Student: What is the target, and where does the binder sit?

Tutor: It is a flavodoxin from a Clostridiales bacterium. An 87-residue minibinder covers a site made mostly of loops, with both polar and aromatic patches. All structures and changes in binding here are predictions, not measurements.

Student: The target sequence is MNVGIIIFSRTGNTLSVAEKVRDACLAQGHTAVIERISAENEDPNSKLPVRLKNAPDPVRFDAVIFGAPVQGFSLSPIVKAYLTQIPQITGKEVGCFVTQHFPKPWMGGKQAAKQMCSLCQSKGVVVAEIGIINWMNKSRKGQIDDVASMLSRIGG

The starting binder, our current lead, is EEEFLRRFRGTAVFRRVRSIVDDMIEEFARTKRREKVSEKMVEILEILHAEGYSYEEFKLVMRLAGRIIKEENPELAEVFADILYSD

Structure prediction before any mutation:
């Protein structure tokens, strides 16, 4: 399948997970590319409305994997803006992951995952698989490997 | 939001959080270790979780903590904010 891995990454952790996901997708025989969301102001403390600078088109892919950081116990405002602005993607295979600093999912990751699934549902898709990676967790490498393996089965 | 923080400042929970913030400031001044800041932030979150605060209330408390820190140690305030909003 032609897989788009569409992410926002401020400090590189989300990108590094996306790279593992891409490699796992390639190993499964998919074509896979990472595409990055960007905004004119990426300051996480800003109260200004988000204005996207680069907003990859998910319609071009057979399957899409969305990746986002958890920021302030919530889904990244940049990824929220992106998912709000994209067209309907009904019929596409969709997977997701979120990255958070803190070690337990209840410290923001579960909320961000729920927010992401809800936004995808508003765009006509039910997310079958979603991963949460906890950067402070001692099992982080295992979390990343498991999420990459799970998401590489997209389109299955 | 200001109503929540006004009430929160009068609670035993706030006194516990403030003690951790004061310890964080002292330890960061001595060691400059980011991982120790992260560990103290986890202590705060464990308290808030055990006391039944919502995610919105987590946000407000951590914003308050950041303001307290900024008055004492602007460098630590930057580290604290960077951890809170990192990937």
């Amino acid at each position: 399948m032609n897989v788009g891995i569409i992410i926002f990454s401020r400090t590189g952790n989300t990108l590094s997970v996306a790279e593992k996901v891409r490699d796992a997708c390639l190993a499964q025989g998919h074509t896979a590319v990472i595409e990055r969301i960007s905004a004119e102001n990426e300051d996480p403390n800003s109260k200004l409305p988000v204005r996207l600078k680069n907003a990859p088109d998910p319609v071009r892919f057979d399957a899409v994997i969305f990746g986002a950081p958890v920021q302030g116990f919530s889904l990244s405002p940049i990824v929220k803006a992106y998912l709000t602005q994209i067209p309907q993607i009904t019929g596409k295979e969709v997977g997701c992951f979120v990255t958070q600093h803190f070690p337990k999912p209840w410290m923001g990751g579960k909320q961000a995952a729920k927010q992401m699934c809800s936004l995808c549902q508003s765009k006509g898709v039910v997310v079958a698989e979603i991963g949460i990676i906890n950067w402070m967790n001692k099992s982080r490498k295992g979390q990343i490997d498991d999420v990459a393996s799970m998401l590489s089965r997209i389109g299955g | 939001e200001e109503e929540f923080l006004r009430r929160f400042r009068g609670t035993a929970v706030f006194r516990r959080v403030r003690s951790i913030v004061d310890d964080m400031i002292e330890e960061f001044a001595r060691t400059k270790r980011r991982e120790k800041v992260s560990e103290k932030m986890v202590e705060i979150l464990e308290i808030l979780h055990a006391e039944g605060y919502s995610y919105e209330e987590f946000k407000l408390v951590m914003r308050l903590a950041g303001r307290i820190i900024k008055e004492e140690n602007p460098e630590l305030a930057e580290v604290f904010a960077d951890i809170l909003y990192s990937d």

The first step makes S38A and A81M in the binder. S38 hydrogen-bonds to target H101 and touches M136, while A81 grazes N45. Does the grip weaken or strengthen?

Tutor: Neither, the predicted grip is essentially unchanged, so the lead stays. A38 keeps only M136, and M81 still grazes N45. The lost hydrogen bond may be dispensable, or offset by new contacts from the binder's tail.

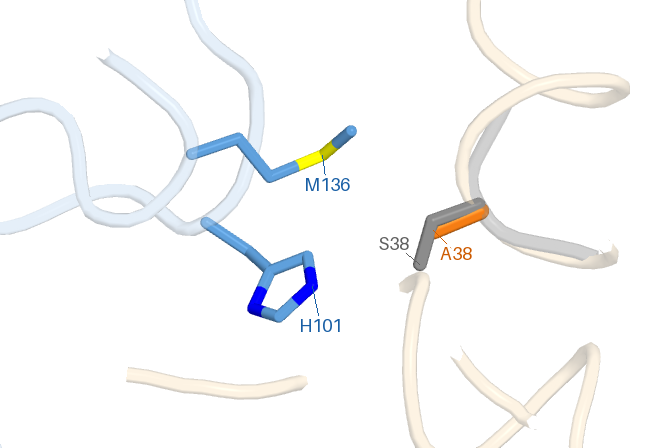
S38A beside target H101 and M136, with the old side chain gray, the new one orange and target residues blue. Only one of the repeated predictions is pictured each time, with dashes for its possible hydrogen bonds; the text goes by what most predictions agree on, which may be fewer bonds.

Student: Next come V42M and S86Q. V42 rests against target F102, P103 and M136; S86 skims R10, H101 and their neighbours. Characterise the outcome.

Tutor: Predicted binding is greatly impaired. M42 also reaches M107, and Q86 hydrogen-bonds to H101, but binder S38 no longer nestles against that histidine. Either larger side chain could be crowding the interface.

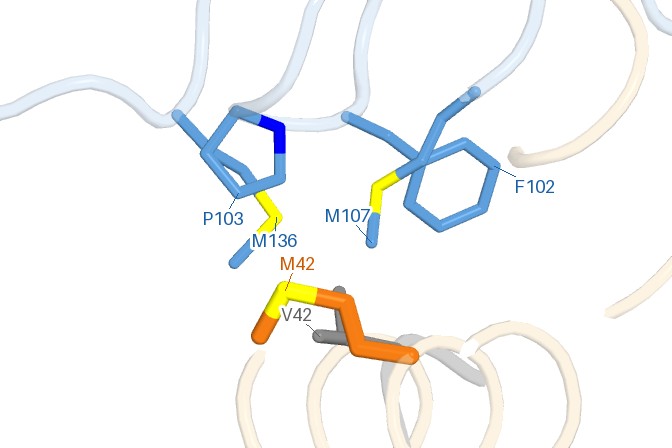
V42M with target F102, P103, M107 and M136.

Student: L45 touches target F73, F102 and M107, and I83 touches H101 and F102. L45F with I83T: gain, loss, or wash?

Tutor: A predicted loss. F45 adds W106 and T83 keeps the same partners, while binder E46 loses M107. The ring may be too bulky, or threonine too polar beside F102.

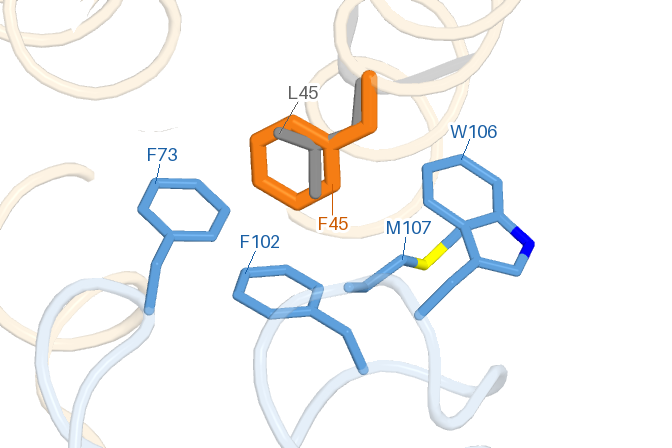
L45F among target F73, F102, W106 and M107.

Student: Y55 hydrogen-bonds to the backbone of target W106 and touches that residue and Q111; K59 lies against G72. Is binding gained or reduced with Y55W and K59D?

Tutor: Neither; it's modelled as about the same. W55 gives up W106, touching F73, S74 and Q111, and D59 only brushes F73. The tyrosine's hydrogen bond seems replaceable.

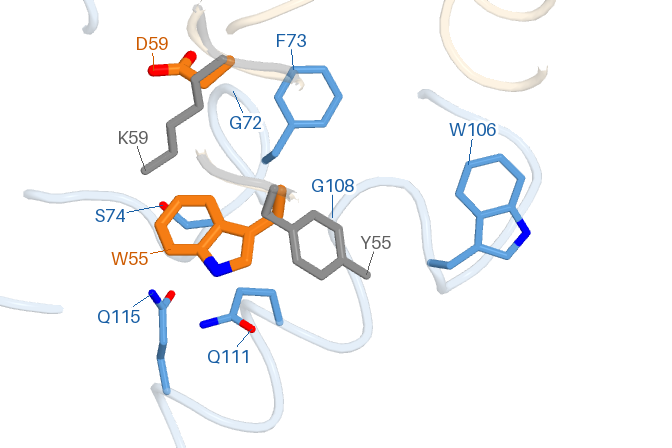
Y55W and K59D near target G72, F73, S74, W106 and Q111.

Student: Y85 touches target P44, N45, Q71 and G72, and its backbone hydrogen-bonds to R10 and Q71. S86 makes only glancing contacts. With Y85R and S86K, does the binder become less sticky?

Tutor: Yes, far less sticky in the prediction. R85 keeps only P44 and N45, K86 leans on H101, and binder D87 loses backbone hydrogen bonds to T11 and T99. Added positive charge near target R10, or the extra length at 86, may unsettle the tail.

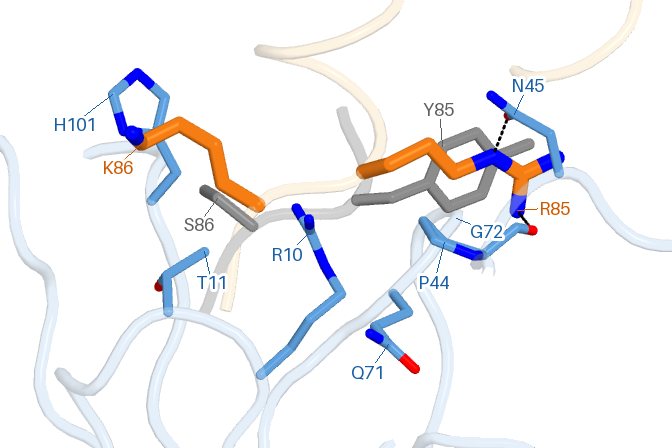
Y85R and S86K with target R10, P44, N45, Q71, G72 and H101.

Student: Y55 still meets target W106 and Q111, and K59 meets G72. Would Y55P with K59Y bind weaker than the current lead, or stronger?

Tutor: Stronger, the prediction says, and this becomes the current lead. P55 touches only Q111, while Y59 lies against G72 and F73. Binder L45 gains W106, and L84 gains G72. The helices may settle more snugly on the aromatic patch, though neither substitution can be credited alone.

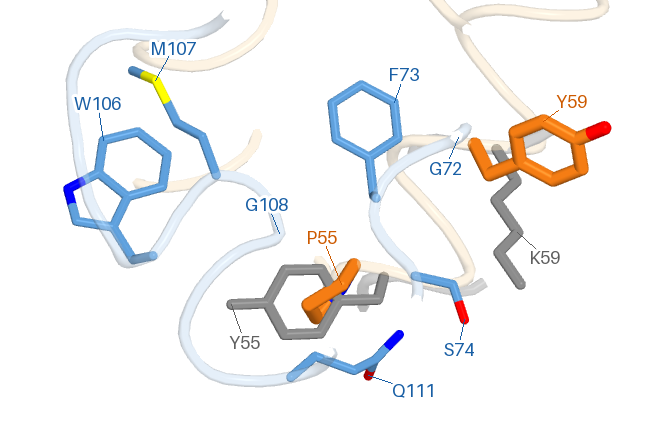
Y55P and K59Y near target G72, F73, W106 and Q111.

Student: H49 touches target W106, and F58 touches F73 and W106. What do H49R and F58M do to the grip?

Tutor: They are predicted to weaken it. Both new residues touch W106, but positions 58, 59 and 62 all lose F73. Thinner cover over that ring is a plausible cause, although the arginine may contribute.

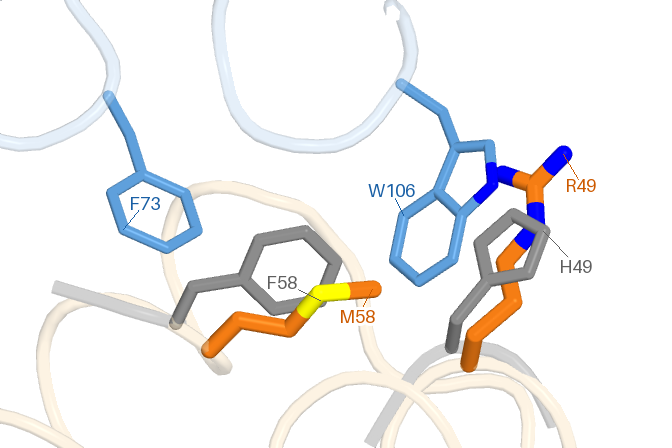
F58M and H49R with target F73 and W106.

Student: E1 has no lasting target contact, and A81 grazes target N45. Characterise the outcome of E1S with A81L.

Tutor: Improved predicted binding, so both carry forward into the current lead. S1 stays clear of the target, L81 still only grazes N45, and binder S86 settles against H101. That last contact also appeared in the first step without benefit, so the contacts don't explain this gain.

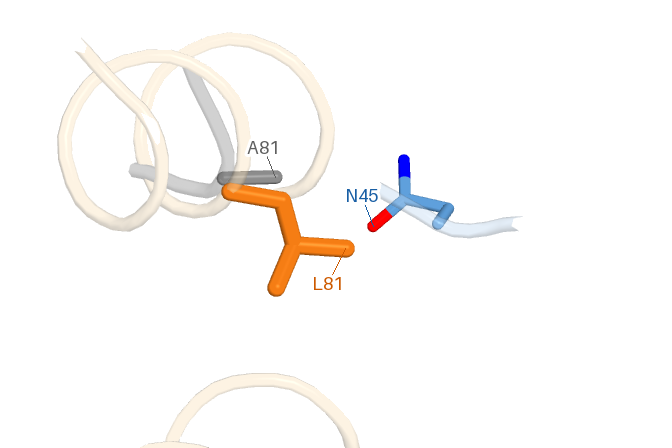
A81L beside target N45.

Student: L84 touches target G72 and F73, with a backbone hydrogen bond to G72. D87, the binder's terminal residue, hydrogen-bonds along S9 to T14 and to T99 and Q100. L84R with D87K: gain, loss, or wash?

Tutor: A loss, as computed. R84 retains just the backbone bond, and K87 keeps only N13 and T14. A loop offering hydrogen-bond donors probably suits a long cation poorly, and removing leucine from F73 may also cost something.

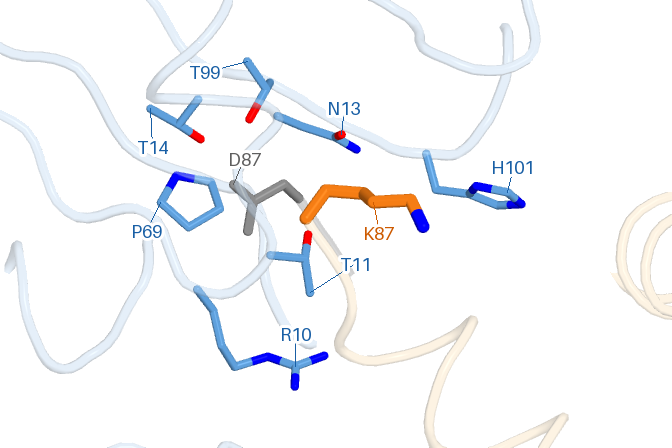
D87K with target R10, T11, N13, T14, P69, T99 and H101.

Student: E56 brushes target Q111, and D87 holds that same network. Is binding gained or reduced with E56D and D87N?

Tutor: Neither; predicted binding is about level, and the lead stays. D56 hydrogen-bonds to Q111. N87 bonds to N13 and T14 and touches T99 and Q100, but much of the network goes. A small neutral side chain may suffice, unless D56 is compensating.

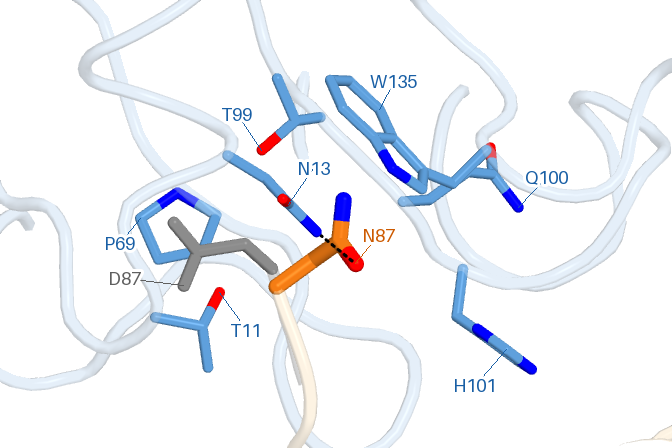
D87N with target T11, N13, T99, Q100 and H101.

Student: F58 touches target F73 and W106, and L84 touches G72 and F73. With F58Y and L84I, does the binder become less sticky?

Tutor: No, it is expected to be about equally sticky. Y58 keeps both aromatic partners, and I84 keeps only the backbone bond to G72. That bond may matter more than leucine's exact shape.

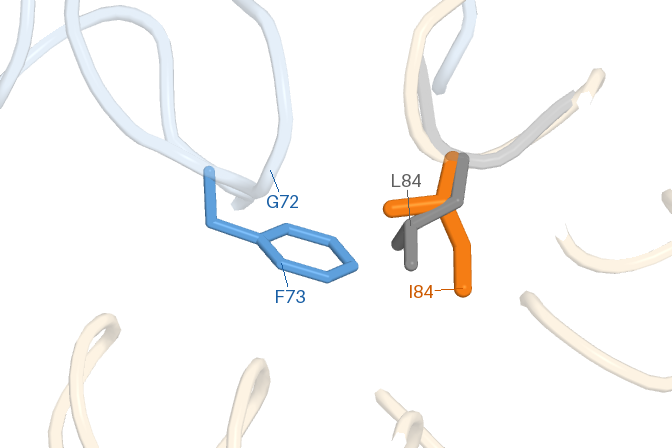
L84I beside target G72 and F73.

Student: V13 makes no steady target contact, and Y59 lies against target G72 and F73. Would V13A with Y59R bind weaker or stronger?

Tutor: Roughly equal, by prediction. A13 stays out of the interface, and R59 merely skims G72 and F73. The ring at 59 seems less important than its contacts suggest.

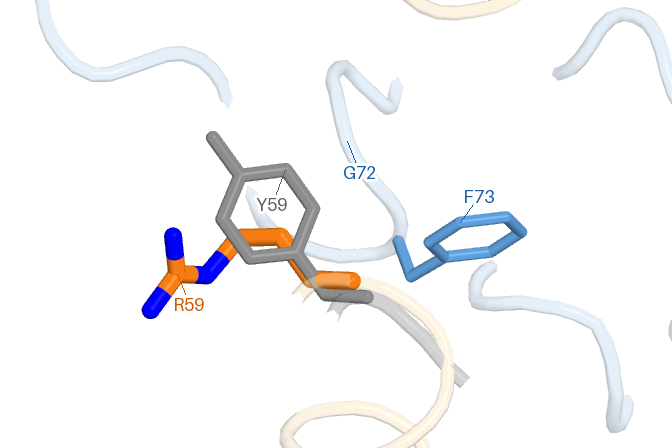
Y59R beside target G72 and F73.

Student: L45 touches target F73, F102, W106 and M107. E46 touches W106 and M107 and forms a salt bridge with K104. Do L45I and E46Y weaken or strengthen the grip?

Tutor: Neither, the modelled grip hardly moves. I45 keeps all its partners, and Y46 keeps W106 and M107 without the salt bridge. Hydrophobic contact probably counts for more here than the charge pair.

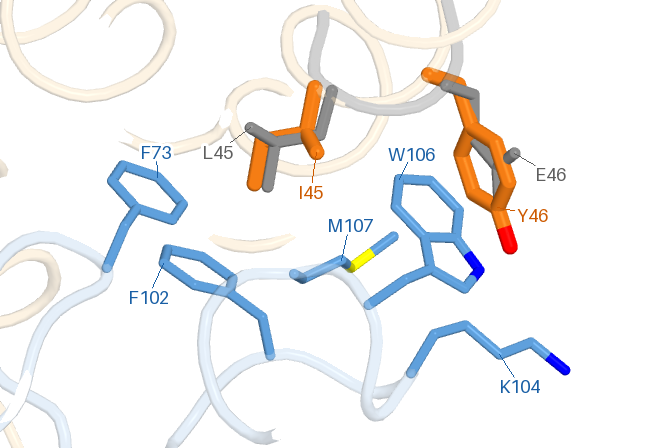
L45I and E46Y with target F73, F102, K104, W106 and M107.

Student: F58 meets target F73 and W106, and D87 bonds along the S9 to T14 stretch. Characterise the outcome of F58M with D87H.

Tutor: Impaired binding is predicted. M58 keeps both partners this time. H87 bonds to R10 and N13 and reaches H101 and W135, but loses most of the network. Histidine may be too bulky, yet F58M appears in both this and an earlier losing pair, so the blame stays open.

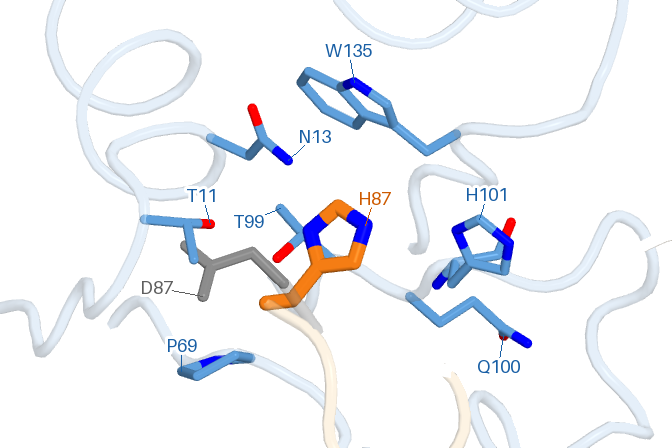
D87H with target N13, P69, Q100, H101 and W135.

Student: L45 and F58 both touch target F73 and W106, and L45 also reaches F102 and M107. L45M with F58L: gain, loss, or wash?

Tutor: A predicted wash. Both keep their partners. Binder V42, P55 and M62 lose contacts, while the tail gains hydrogen bonds, perhaps balancing them. Position 58 apparently need not be aromatic.

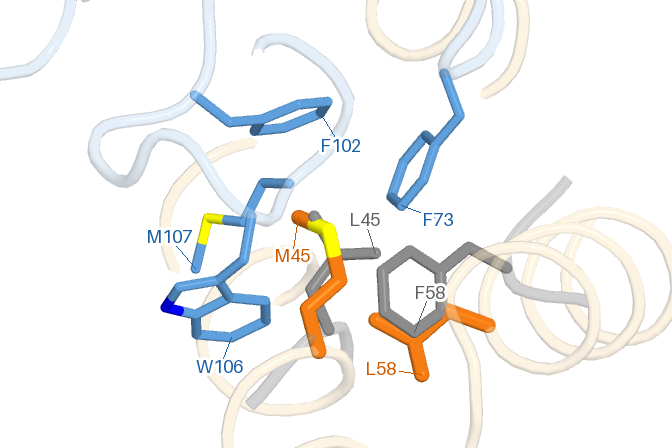
L45M and F58L among target F73, F102, W106 and M107.

Student: E39 grazes target M136, and Y59 touches G72 and F73. Is binding gained or reduced with E39I and Y59S?

Tutor: Neither; the computed result is about the same. I39 still grazes M136, and S59 only brushes G72 and F73. As with arginine, losing this tyrosine seems to cost little.

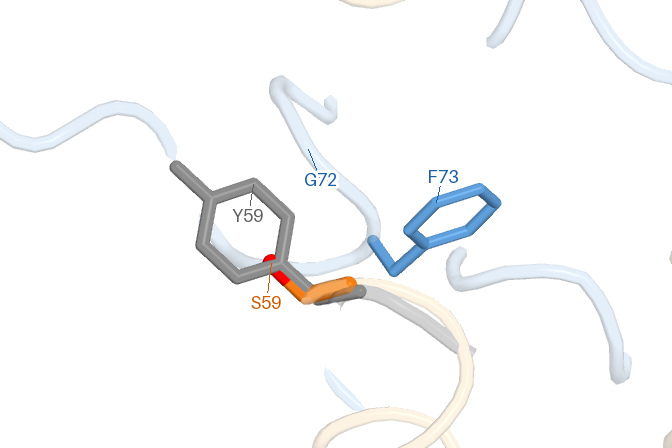
Y59S beside target G72 and F73.

Student: Which design is best overall?

Tutor: The current lead, carrying E1S, Y55P, K59Y and A81L. It is predicted to bind far better than the start, with a confidently modelled interface.

Its sequence is SEEFLRRFRGTAVFRRVRSIVDDMIEEFARTKRREKVSEKMVEILEILHAEGYSPEEFYLVMRLAGRIIKEENPELAEVFLDILYSD

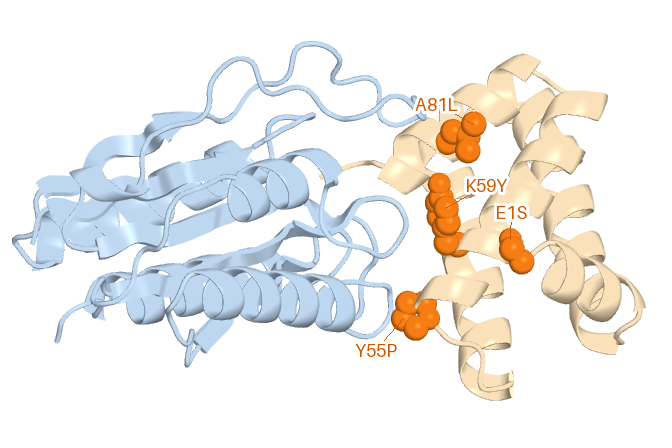
The final complex, with the target pale blue, the binder pale orange and side chains that differ from the start as orange spheres.

Student: What does this target want from a binder?

Tutor: The predictions favor hydrophobic cover over target F73, F102, W106 and M107, supplied by binder M41, V42, L45, F58, M62, I83 and L84. Leucine, isoleucine or methionine fits at 45, and phenylalanine, tyrosine or leucine at 58. Proline at 55 with tyrosine at 59 is favored as a pair, though 59 tolerates quite different side chains.

They also favor a tail that hydrogen-bonds to target G72, Q71 and the S9 to T14 stretch, with tyrosine at 85, small serine at 86, and aspartate or asparagine at 87.

Avoid positive charge in positions 84 to 87 and larger residues at 86 or 87. Be wary of methionine at 42 or 58, phenylalanine at 45, arginine at 49 and threonine at 83. Each warning comes from paired substitutions, so none is pinned on a single residue.